Designing a minibinder against a PilZ domain-containing protein from Cytophagales

Target sequence: MSFPTGGFFNIEKVVEIPYNLEYGGFRRLLLTGRVDFGIVKMGDILCIPLKSGMHYHQRIHGIQLMRDQLNEATPDNNTVSLVFRSPEVKTEDIKTDLAYVMPLAY

Starting binder sequence: DYISFERQLELLASMLVQLREDLALMEEADATGVASPDVAELMRAISIKKLRRIIRKLEEDYATTLRLYEAEQRQ

Structure prediction before any mutation:
Amino acid sequence: MSFPTGGFFNIEKVVEIPYNLEYGGFRRLLLTGRVDFGIVKMGDILCIPLKSGMHYHQRIHGIQLMRDQLNEATPDNNTVSLVFRSPEVKTEDIKTDLAYVMPLAY
Amino acid sequence: DYISFERQLELLASMLVQLREDLALMEEADATGVASPDVAELMRAISIKKLRRIIRKLEEDYATTLRLYEAEQRQ
Repeated sequence: MSFPTGGFFNIEKVVEIPYNLEYGGFRRLLLTGRVDFGIVKMGDILCIPLKSGMHYHQRIHGIQLMRDQLNEATPDNNTVSLVFRSPEVKTEDIKTDLAYVMPLAY
Repeated sequence: DYISFERQLELLASMLVQLREDLALMEEADATGVASPDVAELMRAISIKKLRRIIRKLEEDYATTLRLYEAEQRQ
């Protein structure tokens, strides 16, 4: 038996933020959804399901709840957005399904 | 980065072993009405129904990943 030490994030919506003209822009990916179980933290590597059946992983660069930036999200936060910078995948390739935190190596 | 099928299968298998054990403990506690402090905290964190749904999704991912891995091995 164990407490949840990882995070399971149910992706509900995939949003692309195009580059920002004012600052030269960076393509950003937002995954909006809920933590079903466990904790998702800033800097975690998220394993993201693709429609092809492959999985793509990338480090979380931001967690947003409305106007607030969070260091972590749990089921108590309800809907949050996970922010990724310069993703190597197209938004249409991402499956709105379960994503999960990969174990970190120390 | 993309995750190799072999690595993905290892990750899914590991998560499934742990989650199935957690589910079994929760189901026993629900049936008997008695839970250790650790199991009680787990039950506050997630419902049996939701944990079953997560396990089912991971099992589906495992099956899909295995099919893709086997197809890759035949090339």

All structures and changes in binding described here come from computation, not measurement.

What does L to V at position 42, in the binder's second helix, do to the starting design? Computed binding goes down. L42 rests against the target's F37, which the shorter valine hardly reaches, so the position probably needs leucine's length. The starting design remains the parent, the design each trial is made from and compared with.

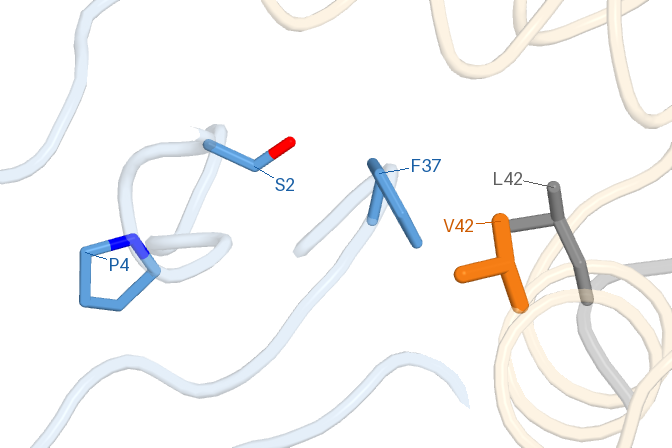
L to V at position 42 near target S2, P4 and F37, with the old side chain gray, the new one orange and the target's residues blue. The close-ups each come from a single predicted structure, whose polar contacts are dashed; a bond that most other predictions lack is treated as absent in the text.

How does L to R at position 68, in the third helix, fare? This replacement is expected to reduce affinity. Arginine keeps leucine's contact with target G53 and adds a hydrogen bond to the backbone of target S52, so the contacts leave the loss unexplained.

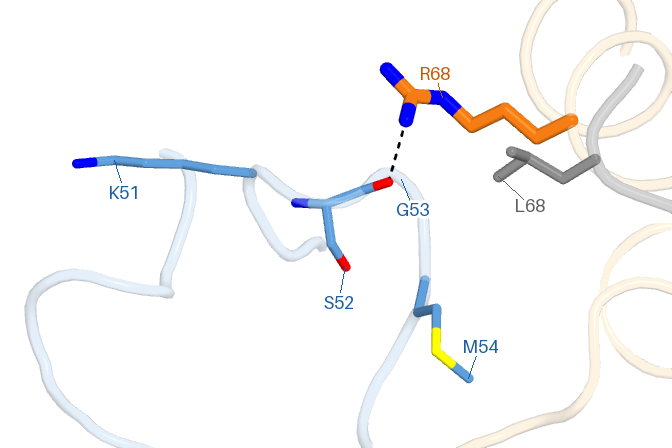
L to R at position 68, with target K51, S52, G53 and M54.

What if M to L at position 15 and D to S at 22, in the first helix, join R to S at 53 and L to W at 58, in the third? The variant is far less likely to bind, by the model, and has no reliable placement on the target. In the parent, positions 22 and 53 make no lasting contact, while M15 and L58 both lie against target F8 and Y100. Tryptophan may crowd that aromatic patch, but the trial cannot single out one replacement.

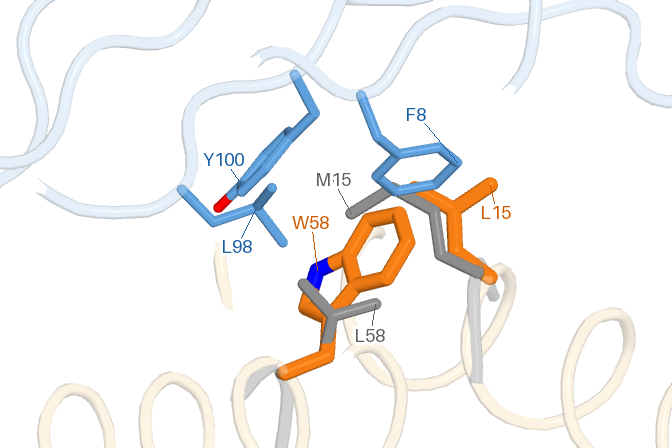
L to W at position 58 and M to L at 15, laid onto the parent's pose, with target F8, L98 and Y100.

What comes of combining Q to R at position 8, I to Y at 46, R to F at 53 and L to M at 68? Computed binding drops sharply. In the first helix, Q8 hydrogen-bonds to target H55 and Y100, and arginine keeps only the bond to H55. Tyrosine at loop position 46 still touches target F37, position 53 stays out of steady contact, and position 68 shifts from target G53 to M54. None of this clearly accounts for so large a loss.

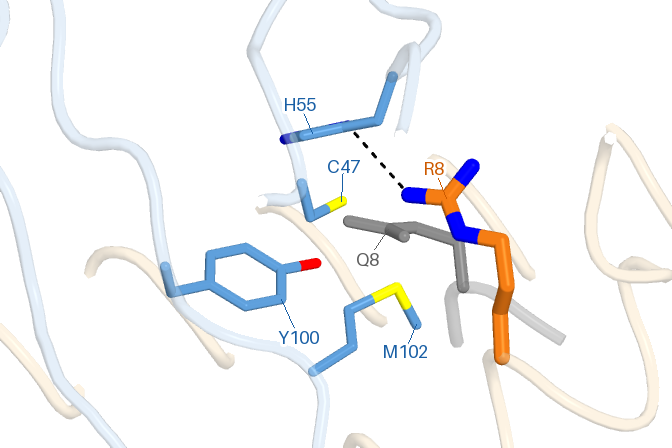
Q to R at position 8, with target C47, H55, Y100 and M102.

Does E to D at position 41, in the second helix, matter? Predicted binding is about the same, and the parent stays. The shorter acid loses E41's contact with target F3, which suggests that this contact is worth little.

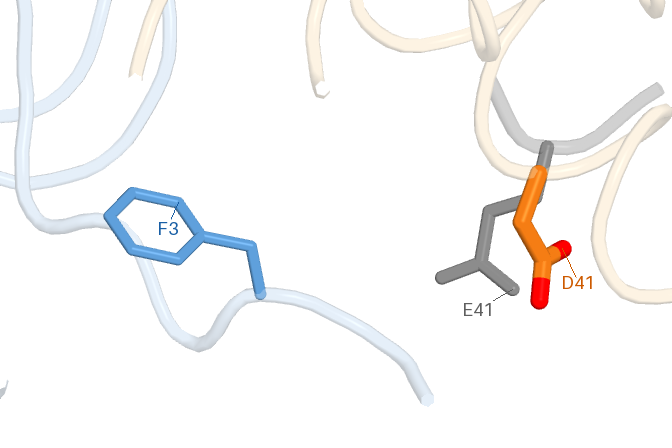
E to D at position 41, with target F3.

What about Q to K at position 8? Affinity is expected to hold roughly steady, and the parent again stays. Lysine trades the hydrogen bonds with target H55 and Y100 for one with H57, while binder D61 picks up a bond to H55. This polar patch seems to accept more than one arrangement of partners.

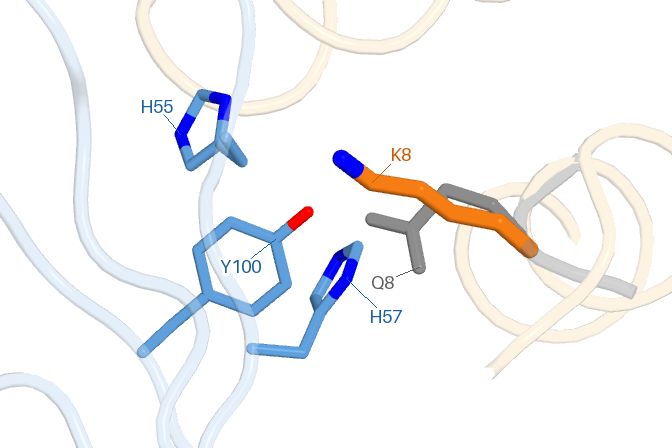
Q to K at position 8, with the parent laid onto the new pose, near target H55, H57 and Y100.

What happens with L to F at position 11, in the first helix? The replacement is predicted to boost binding. Leucine touches target P103, whereas phenylalanine spreads across Y100, V101, M102 and P103. A broad ring probably covers this largely nonpolar stretch more fully. The F11 design becomes the parent.

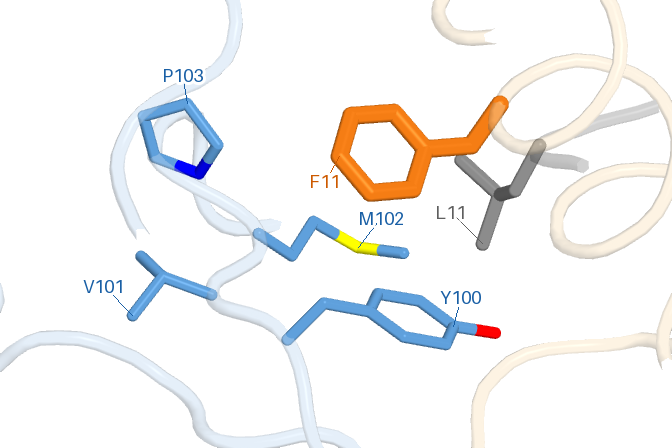
L to F at position 11, with target Y100, V101, M102 and P103.

How does this parent respond to Q to Y at position 8, A to V at 45, I to K at 54 and L to M at 58? The variant badly underperforms in silico, with no dependable bound arrangement. In the parent, Q8 touches target H57 and the second helix's A45 grazes F37. In the third helix, I54 sits on target F8 and L98, and L58 on F8 and Y100. Burying a lysine in such oily surroundings could be costly, though the other replacements may share the blame.

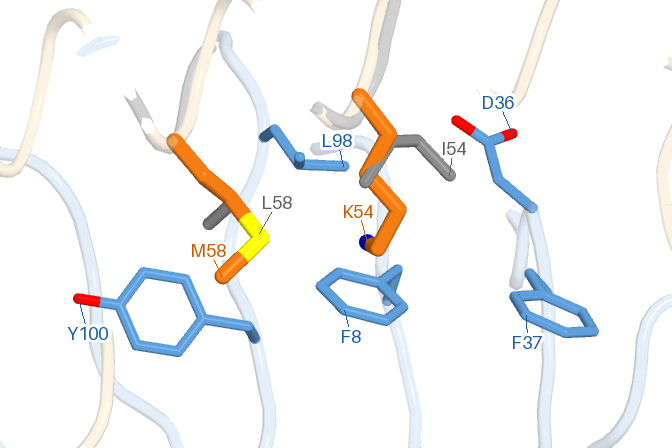
I to K at position 54 and L to M at 58, laid onto the parent's pose, with target F8, D36, F37, L98 and Y100.

What does I to L at position 54 do alone? It is predicted to diminish binding. Leucine keeps the contacts with target F8 and L98 and also reaches F37, while binder L42 loses touch with target F3. The two side chains are equal in size, so isoleucine's branch near the backbone may simply fit better.

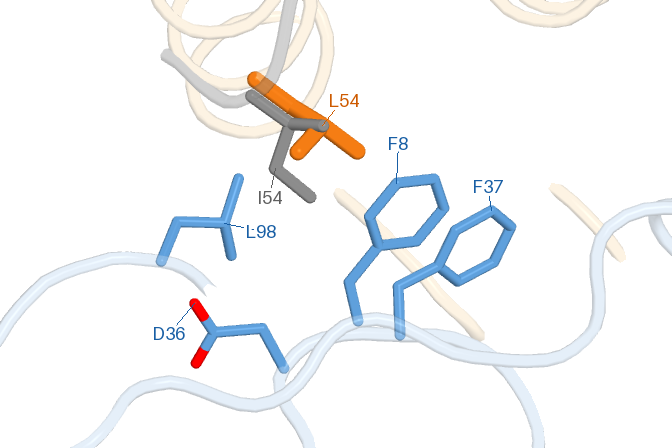
I to L at position 54, with target F8, D36, F37 and L98.

Does D to E at position 38, in the second helix, make a difference? Computed binding hardly moves, and the parent is kept. The longer glutamate rests on target M1, which aspartate only brushes, but contact with this chain end apparently adds little.

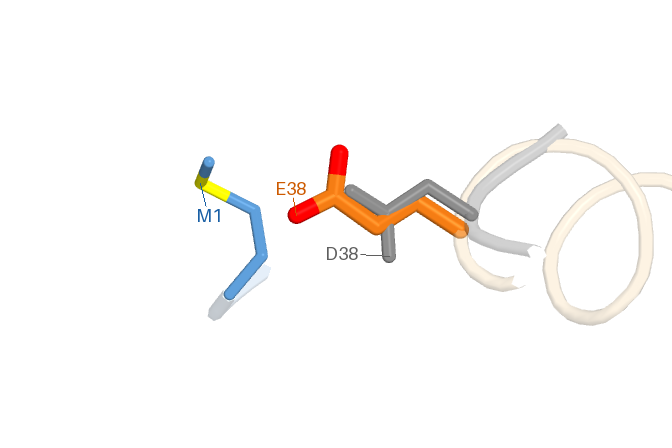
D to E at position 38, with target M1.

And L to S at position 42? This variant is less likely to bind, by the model. Leucine touches target F3 and F37 in this parent, and the small, polar serine keeps only F3. As with valine, losing the hold on F37 is the likely cost.

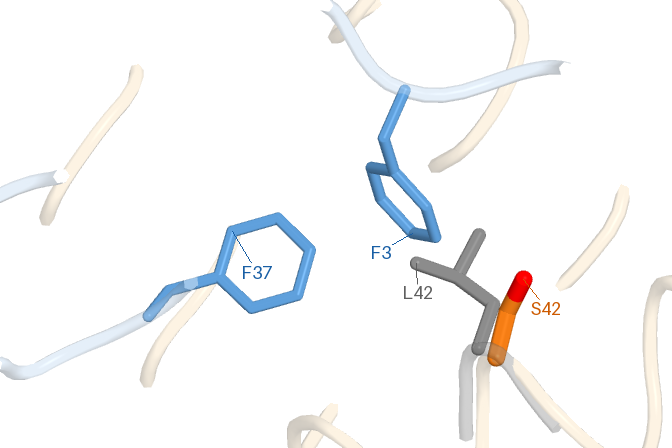
L to S at position 42, with target F3 and F37.

What follows from I to G at position 54? Affinity is expected to fall steeply. With no side chain, the position scarcely meets target F8 and L98, and contacts from binder F11, M15 and K50 also slip away. New salt bridges, from binder D1 to target R59 and binder R53 to target D97, do not make up for it. Glycine probably leaves a hollow and may also loosen the helix.

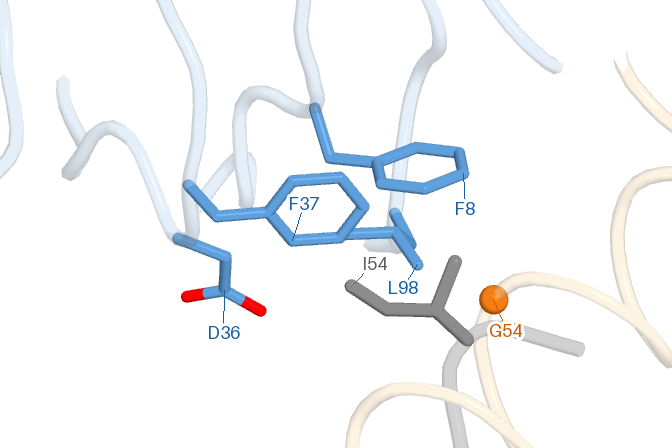
I to G at position 54, with target F8, D36, F37 and L98.

What is the effect of I to L at position 3, F to K at 11, L to I at 42 and L to Q at 68 together? The set is predicted to diminish binding greatly. Position 3, in the binder's opening loop, keeps target M102 but loses H57. K11 hydrogen-bonds to the backbone of target P103 but gives up the ring's contacts with Y100, V101 and M102. I42 leaves target F3 and F37, while Q68 still touches M54. Lost nonpolar packing is a plausible cause, though it cannot be pinned on one position.

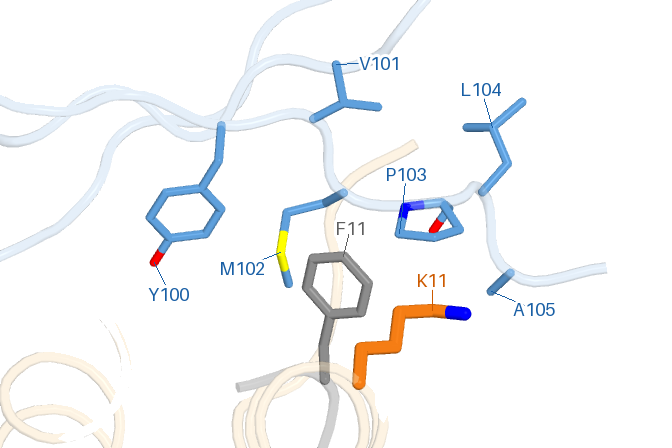
F to K at position 11, with target Y100, V101, M102, P103, L104 and A105.

How does R to K at position 53 compare with the parent? The two perform alike in silico, so arginine stays. In this parent R53 forms a salt bridge with target D36, and lysine has no lasting partner. The bridge seems dispensable, as those exposed to water often are.

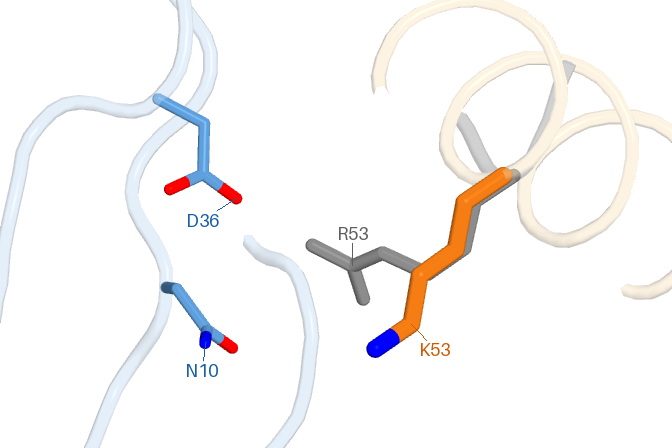
R to K at position 53, with target N10 and D36.

What does D to Q at position 61, in the third helix, bring? It is expected to enhance affinity substantially. Aspartate touches and hydrogen-bonds to target H55. Glutamine still lies against H55 but bonds to the backbone of target L98 instead, as its longer reach and amide hydrogens allow. It also removes a negative charge that, in the starting design, lay close to target D97. Both effects may contribute, and Q61 joins F11 in the new parent.

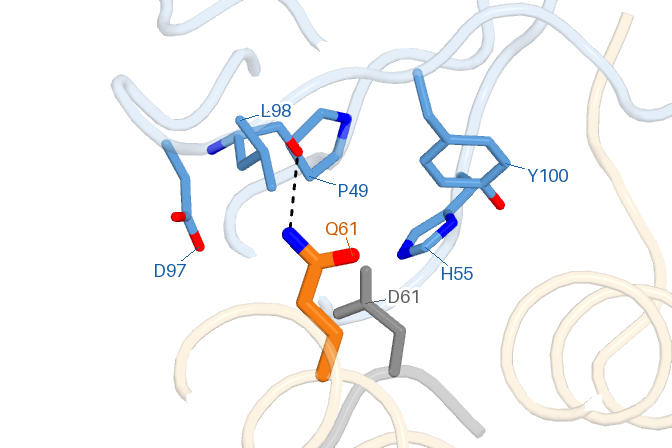
D to Q at position 61, with target P49, H55, D97, L98 and Y100.

What happens when D to G at position 1, D to Y at 22, E to R at 41 and I to V at 46 come together? Computed binding goes up. G1 keeps the backbone hydrogen bond with target H57, and where aspartate put a like charge near target E88, the glycine backbone hydrogen-bonds to it. D22 only skims target M1 and S2, whereas Y22 settles against the rings of F3 and F37. R41 loses contact with target F3, and V46 stays on F37. Less repulsion and more aromatic packing could each explain the gain, but neither is tested alone. The whole set passes into the parent.

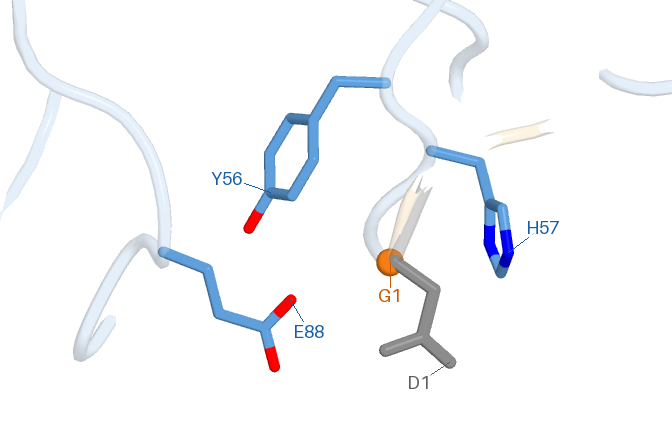
D to G at position 1, with target Y56, H57 and E88.

How do I to T at position 3, F to V at 11, L to I at 19 and K to Y at 50 fare as a group? The variant underperforms the parent in silico. T3 keeps the backbone bond with target H55 and hydrogen-bonds to H57, but loses isoleucine's packing against C47, H55 and H57. V11 no longer reaches target M102. In the first helix, I19 holds target F8 but loses F37, and in the third, Y50 makes less contact with target D36 than lysine does. Thinner packing overall may be responsible, and none of these replacements is kept.

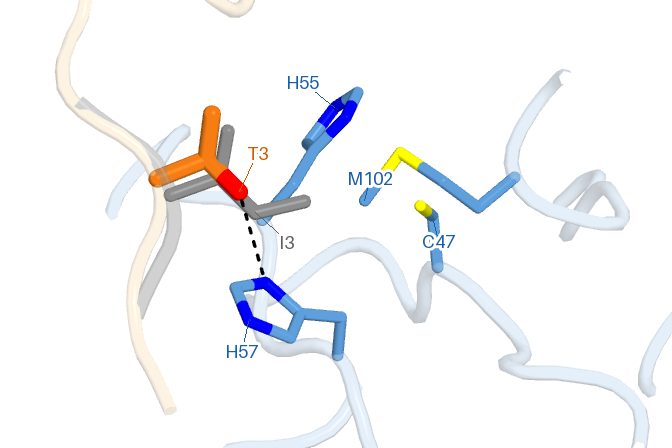
I to T at position 3, with target C47, H55, H57 and M102.

The best design overall carries G1, F11, Y22, R41, V46 and Q61. It is predicted to bind far better than the starting design, with a confidently modelled interface.

Final binder sequence: GYISFERQLEFLASMLVQLREYLALMEEADATGVASPDVARLMRAVSIKKLRRIIRKLEEQYATTLRLYEAEQRQ

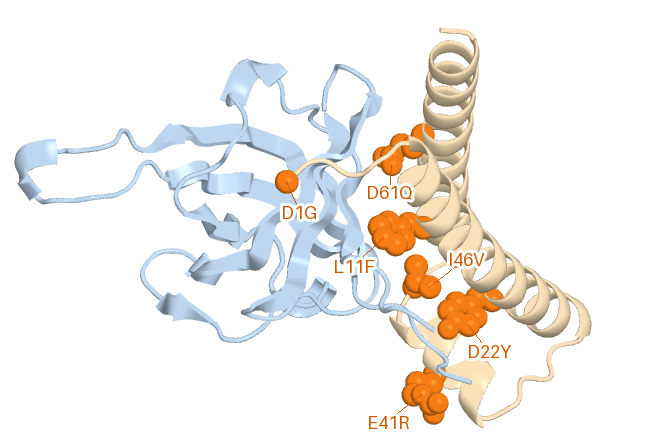
The final complex, with the target pale blue, the binder pale orange and the side chains that differ from the start as orange spheres.

What, then, does this target want from a binder? The predictions favor well-fitted nonpolar side chains over its F8, F37, L98 and Y100 to P103. Single replacements support an aromatic ring at binder position 11, leucine at 42 and isoleucine at 54. Binder M15, L19, Y22 and L58 cover the same surface, and I3 lies against target C47, H55 and H57, though these positions are only varied in groups.

Among the polar contacts, the predictions most clearly favor neutral glutamine at position 61, bonded to the backbone of target L98. The binder's opening loop pairs backbone to backbone with target H55 and H57, position 8 accepts glutamine or lysine, and conservative replacements at 38, 41 and 53 matter little. The predictions argue against shrinking positions 42 or 54, reshaping 54 even to leucine, and placing arginine at 68. More tentatively, they disfavor charges on the nonpolar patch and acidic side chains near target E88 and D97.